# Recognizing the strands and loops of a DUF7770 domain

A binder that lies across exposed strands and loops has to cover nonpolar side chains while accommodating the charges and backbone groups among them. That was the problem posed by this site on a DUF7770 domain-containing protein from Aspergillaceae, approached here with a helical, 74-residue minibinder. All structures and binding outcomes described here were computed, not measured.

Target sequence: MSTSPIHYIPQSRTPQILSQKIHHIIACPHAQVPVGTTKRTNHWCFYLSTSETTCVALDCQPSHTVASSVLVGGSKAYVILSELSAPAGSDALLEFAVAVDVRAGLRVGDVVDVLVENGRERYEFDADGVGCRFWVTGVLELLLRVGVLVDGRQVEQAKAVVKRLWPEGTDLELDQGVCY

Starting binder: MTLRERAAVVREQIIEIDGKILKAFAADRAAFGDKRKQKAIDNDVDPLYDRAEQLRKEYAELRKQIKEEEAREQ

This is the structural model for those sequences.
Amino acid sequence: MSTSPIHYIPQSRTPQILSQKIHHIIACPHAQVPVGTTKRTNHWCFYLSTSETTCVALDCQPSHTVASSVLVGGSKAYVILSELSAPAGSDALLEFAVAVDVRAGLRVGDVVDVLVENGRERYEFDADGVGCRFWVTGVLELLLRVGVLVDGRQVEQAKAVVKRLWPEGTDLELDQGVCY
Amino acid sequence: MTLRERAAVVREQIIEIDGKILKAFAADRAAFGDKRKQKAIDNDVDPLYDRAEQLRKEYAELRKQIKEEEAREQ
């Protein structure tokens, strides 16, 4: 049984998803969710813009069912790719999304290859199921370092936005997950 | 119905389809390692992708027509 942590939805459209050229990457917060009794956080997802009307979601989610090997009570992540019309859903906080420019000529598959070559698809969340913002900021740093992203100012701005709780804009420390 | 009103209707249909696809993310997580359930998810979302592609083409054409109409009104 093969249990890749990268999932394409639907699997039958994997070639179509991977072959699309990227114009820019959008990082977008979604509506707040509680963490325990006193904290709130946003889930952040990447949306790889591929045309005026399409993007590919790149979404690191806790499995909740595949136990973490390192974090007590935590779970291994799935990294989900799916084609959508826009950064999606009624719970997307689009006014707080940030865009970063991608080097010309790259495709979704090129980004996935960088992630896999650097082990970023193998990630674990803590027991509260939080840690996506740590993954997102780490991926932004990686993609800049390897030349997929071309504007370090945009990346620093994006990382700063990810470190806030939206819509209030208050500081929110990163909850750490871990690659394995 | 005006071109802009028609485009708004198509846009809402696209948003509804995207919402259904996003719900598949949660179902896919629950089906990790279960090939039968993942196949069923694929079967459910394939028509949604076909419909979304059709709607995106329709939306793009409406946007083109709107731009052309507004240019003629200048």

Each mutant carried one replacement and was compared with the current lead, initially the starting binder.

## Charged side chains of the second helix

The first mutant, D42I, replaced a binder aspartate that lay against target P10 and Q11 and hydrogen-bonded to the Q11 backbone. It was predicted to impair binding. No reliable bound arrangement emerged, perhaps because isoleucine could not supply the polar contact to this loop.

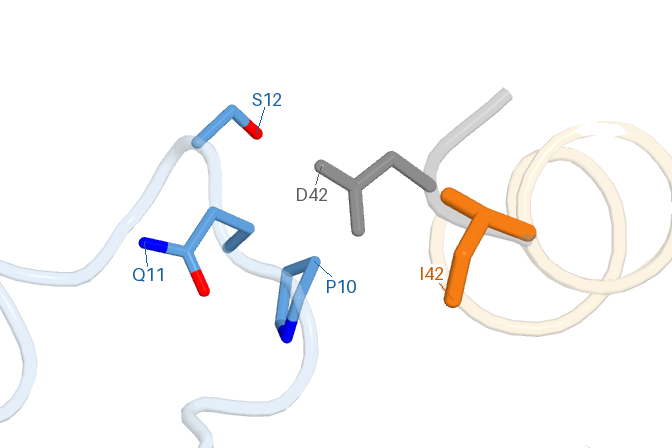
D42I beside target P10, Q11 and S12, with the old side chain gray, the new one orange and target residues blue. Only one of the repeated predictions is pictured each time, with dashes for its possible hydrogen bonds; the discussion ignores those that don't recur across predictions.

R56I removed a binder arginine that reached across target T53 and T54, formed a salt bridge with E83 and hydrogen-bonded to S85. The calculation disfavored it and could not place the binder with confidence. A short hydrocarbon presumably offered neither the reach nor the charge to engage E83.

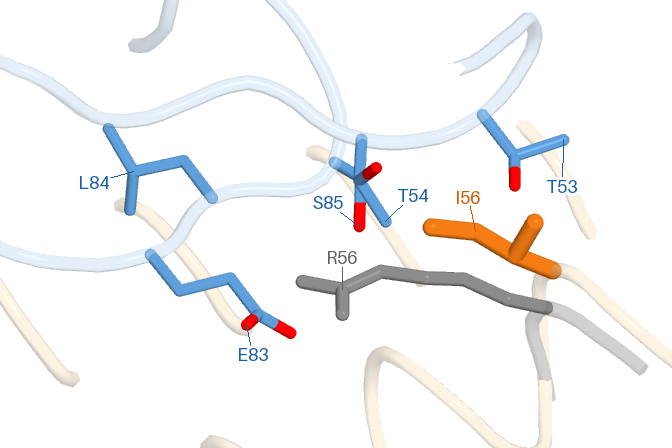
R56I laid onto the earlier pose, near target T53, T54, E83 and S85.

## The strand surface and its surroundings

Binder F25, in the first helix, rested on target I9, I80 and S82. The replacement F25I was predicted to improve binding greatly and became the current lead. Isoleucine kept I9 and S82, while binder R29 left target Y78 for I80 and a salt bridge with target D59. That rearrangement may have contributed, although the contacts did not clearly explain so large a gain.

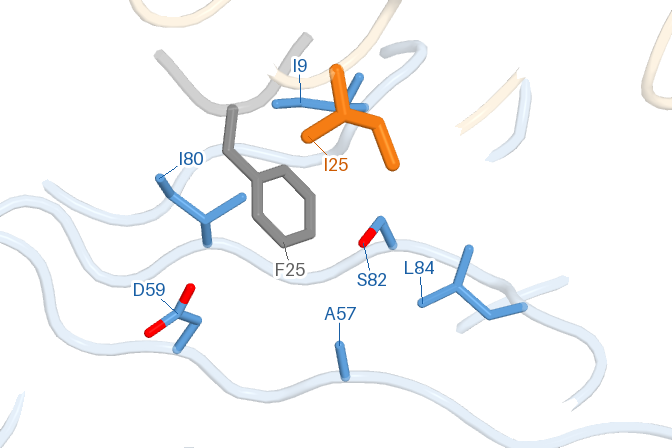
F25I among target I9, D59, I80, S82 and L84.

P47I altered a proline in the binder's second helix that had no persistent contact with the target. This mutant was disfavored. Isoleucine made no lasting contact either, but a salt bridge between binder R63 and target E52 disappeared, suggesting an indirect effect on the helix's shape or placement.

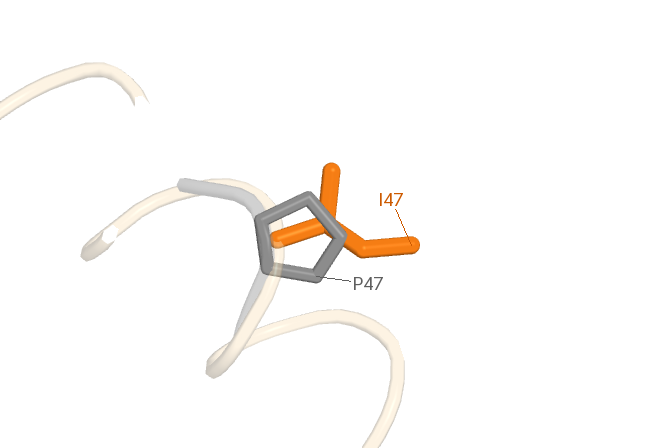
P47I, with no target residue close enough to be drawn.

In the loop between the binder's helices, F32I replaced a ring that touched target H7 and Y78. Predicted binding was essentially unchanged, and the lead retained F32. Isoleucine reached the same partners, so an aromatic ring seemed dispensable in this setting.

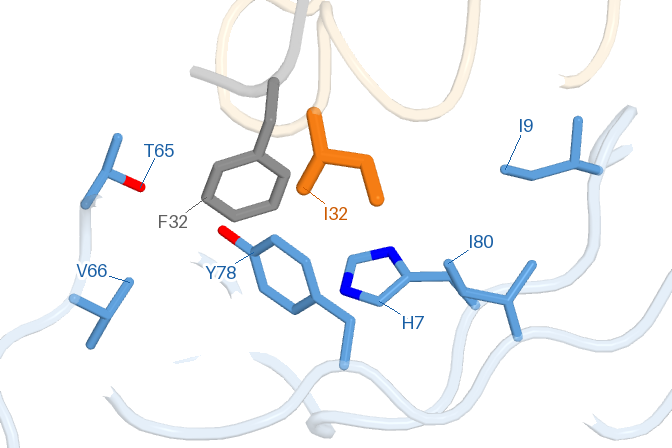
F32I near target H7, I9, Y78 and I80.

D28N neutralized a binder aspartate lying against target I9. The calculation was indifferent, and the replacement was not kept. Asparagine, of similar size, preserved the contact; elsewhere binder F32 gained target I9 and binder R29 lost its salt bridge.

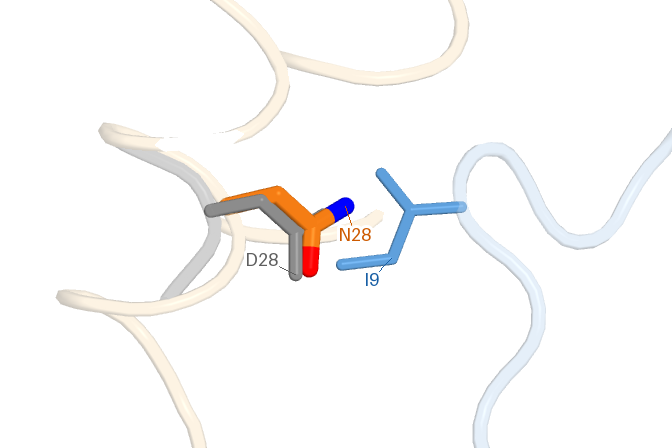
D28N beside target I9.

## Around target E83 and L84

L22E introduced a charge where the binder's leucine met target L84 and A88. It was predicted to impair binding. Glutamate kept A88 and hydrogen-bonded to the G89 backbone, but lost L84, while binder D18 lost its hydrogen bond to the target S85 backbone. The new polar contact probably failed to repay the loss of nonpolar cover.

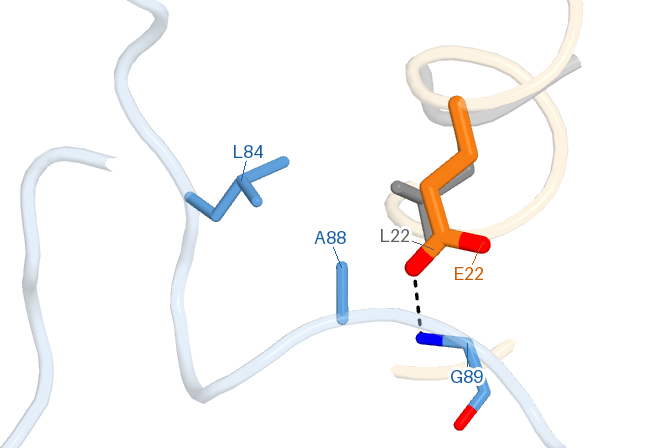
L22E near target L84, A88 and G89.

The neighboring binder residue, I21, only grazed target E83 and L84. Its replacement, I21K, was favored by the calculation and joined I25 in the current lead. Lysine formed a salt bridge with E83, hydrogen-bonded to that residue's backbone and lay along L84. Binder D46 and Y49 also gained polar contacts, with target R13 and I9 respectively. Lysine likely suited the spot because its hydrocarbon stem could cover a leucine while its charged tip met an acid.

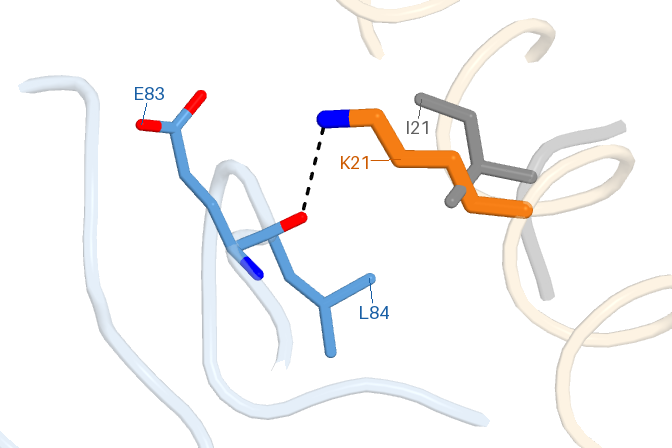
I21K beside target E83 and L84.

## Between target I9 and E83

Binder Y49 hydrogen-bonded to the backbones of target I9 and E83, with its ring against P10, R13 and E83. Y49M was predicted to impair binding. Methionine preserved the ring's contacts but neither backbone bond, which suggested that filling the space was insufficient without the hydroxyl.

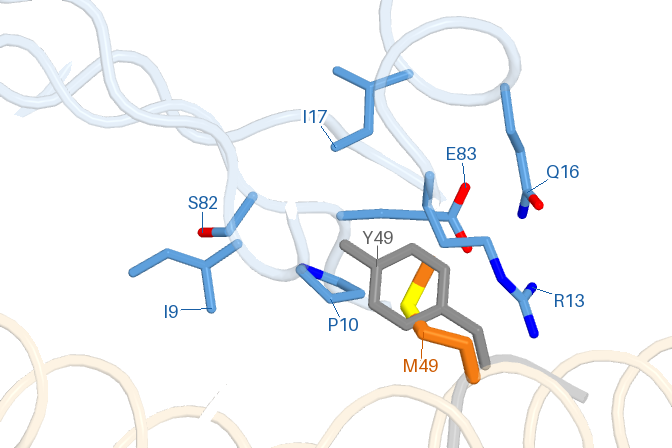
Y49M among target I9, P10, R13 and E83.

Y49Q put an amide in place of the same bridging tyrosine. The calculation strongly disfavored it. Glutamine touched target R13 and hydrogen-bonded to E83, but lost P10 and the I9 backbone, and binder K21 lost its salt bridge. A flexible polar group apparently could not reproduce a hydroxyl held in place by a broad ring.

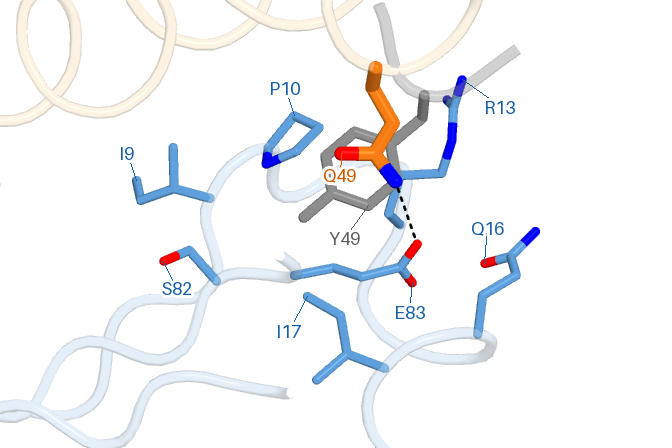
Y49Q among target I9, P10, R13 and E83.

## The edge near target H7

F32L returned to the binder loop phenylalanine that touched target H7 and Y78. This mutant was predicted to impair binding. Leucine kept both partners, yet binder K21 and Y49 lost backbone hydrogen bonds to target E83 and I9. Local contacts did not explain why leucine fared differently from isoleucine, which had been tested in an earlier lead.

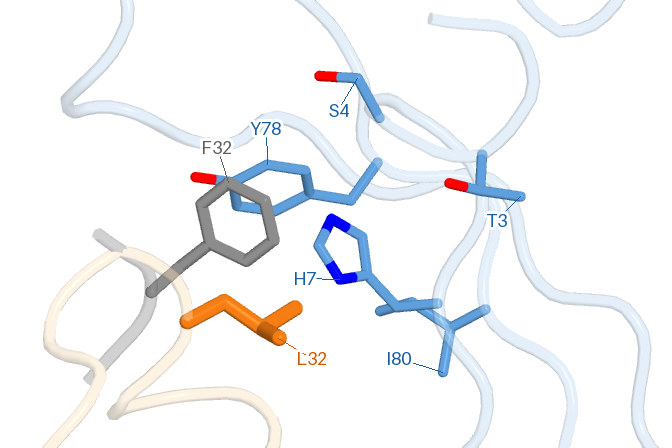
F32L near target H7, Y78 and I80.

Q38L replaced a glutamine in the binder's second helix that scarcely reached target H7. It was disfavored, even though leucine settled against H7 and binder F32 and D42 gained contacts with target V66 and Q11. The contacts left the penalty unexplained; a partly exposed position may simply have suited a polar residue better.

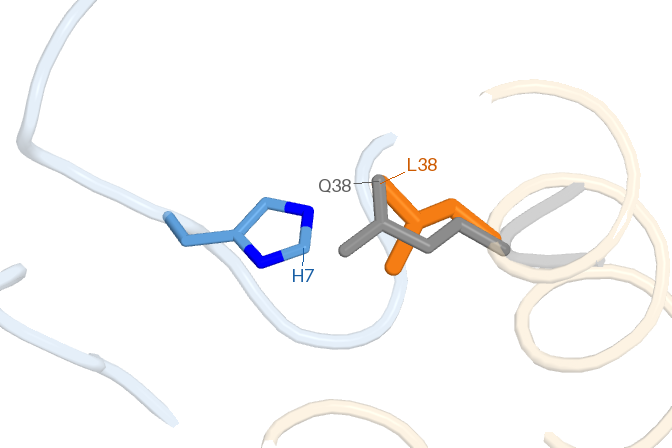
Q38L beside target H7.

## Polar contacts of both helices

Binder D18 lay against target L84 and S85, hydrogen-bonding to both the backbone and side chain of S85. D18Y was predicted to impair binding severely. The mutant had no dependable docking geometry, plausibly because a bulky ring could not recreate the compact carboxylate's bonds.

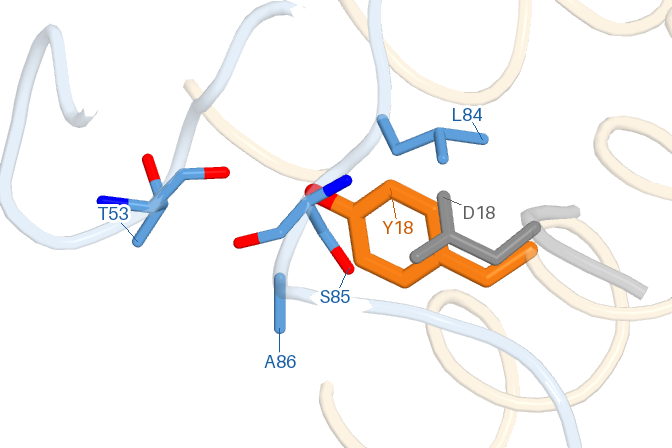
D18Y laid onto the earlier pose, near target L84, S85 and A86.

D28N was then tested in the lead containing K21, where the binder's aspartate still touched target I9. Predicted binding stayed about the same, and D28 remained. Asparagine kept I9, while gains elsewhere, including a bond from binder D18 to the target A86 backbone, may have offset losses that included the binder's K21 salt bridge.

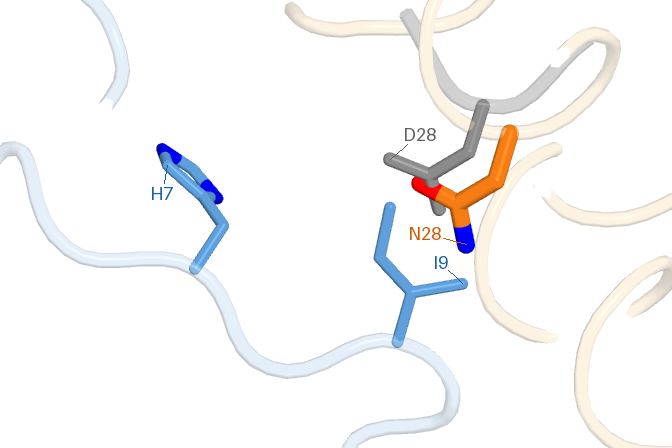
D28N near target H7 and I9.

D18S shortened and neutralized the binder aspartate that gripped target S85. It was strongly disfavored by the calculation. The binder shifted, with serine hydrogen-bonding to target E117 and N118 and binder K21 losing E83 and L84. Taken with the tyrosine result, this suggested that aspartate's particular reach and charge helped fix the binder's position.

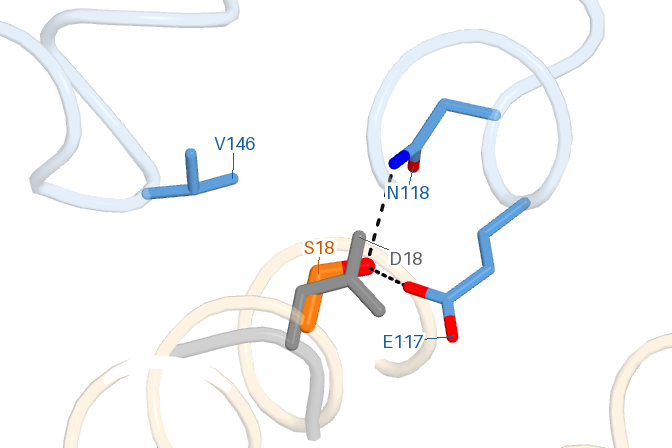
D18S near target E117, N118 and V146, with the old binder laid onto the new pose.

Y49K exchanged the binder tyrosine linking the target's I9 and E83 backbones for a cation. A large loss of binding was predicted, and no trustworthy complex was obtained. Lysine lacked the ring and hydroxyl, and may also have brought positive charge too close to target R13.

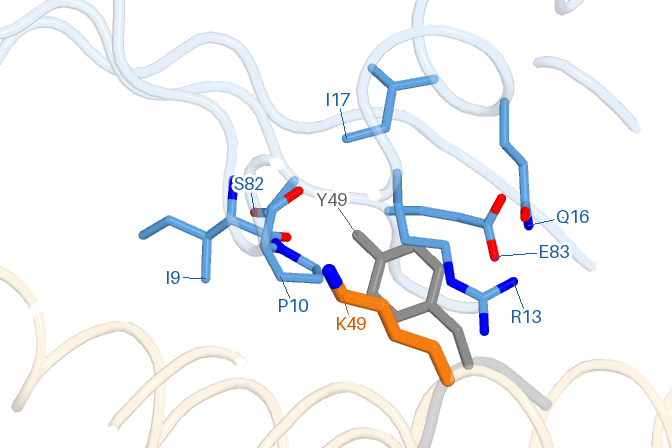
Y49K laid onto the earlier pose, among target I9, P10, R13 and E83.

## The surface between target I9 and L84

I25F restored the original ring where the binder's isoleucine touched target I9 and S82. It was predicted to improve binding and became the current lead. Phenylalanine kept both contacts and added L84, although binder D42 lost its bond to the target Q11 backbone. Since the opposite replacement had been favored earlier, the preference probably depended on context: with K21 present, the ring reached L84 rather than I80.

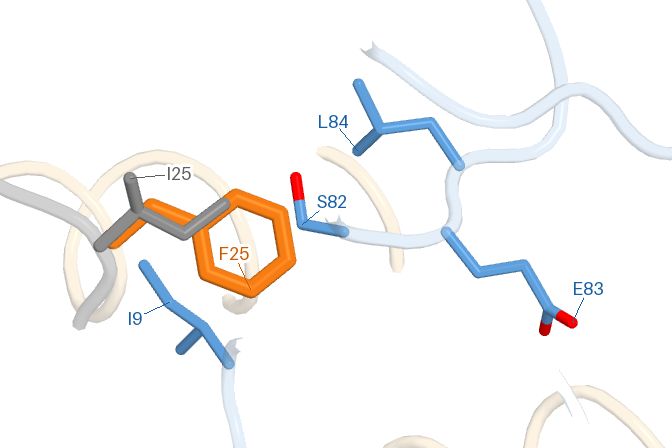
I25F among target I9, S82, E83 and L84.

## The whole interface

This mutant was the best design overall. It differed from the start only by I21K, yet was predicted to bind far better, with a confidently modelled interface.

Final binder: MTLRERAAVVREQIIEIDGKKLKAFAADRAAFGDKRKQKAIDNDVDPLYDRAEQLRKEYAELRKQIKEEEAREQ

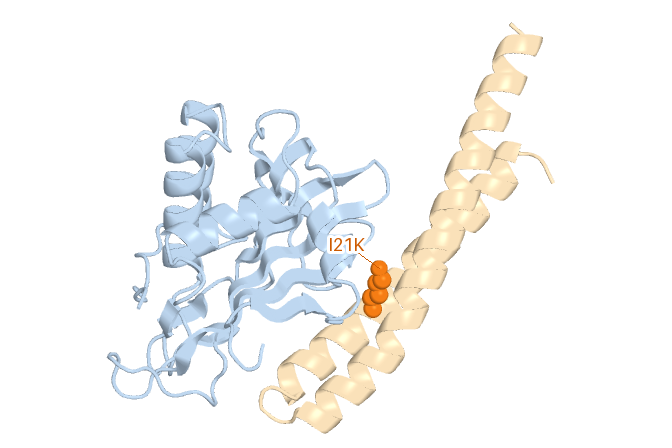
The final complex, with the target pale blue, the binder pale orange and the side chain that differs from the start as orange spheres.

The predictions favored precisely placed polar groups around a nonpolar patch. On the binder's first helix, that meant aspartate at 18 for target S85, lysine at 21 for E83 and L84, leucine at 22 for L84 and A88, and a hydrophobe at 25 for I9, preferably phenylalanine when K21 was present. On the second helix, they favored tyrosine at 49 to bridge the target's I9 and E83 backbones, arginine at 56 for E83, and aspartate at 42 beside P10. Binder D46 and D50 paired with target R13 but were never varied.

The calculation tolerated asparagine at binder position 28 and, in an earlier lead, isoleucine at 32. It argued against resizing D18, putting an acid at 22, giving up the Y49 ring and hydroxyl, trading D42, P47 or R56 for isoleucine, and placing leucine at 32 or 38.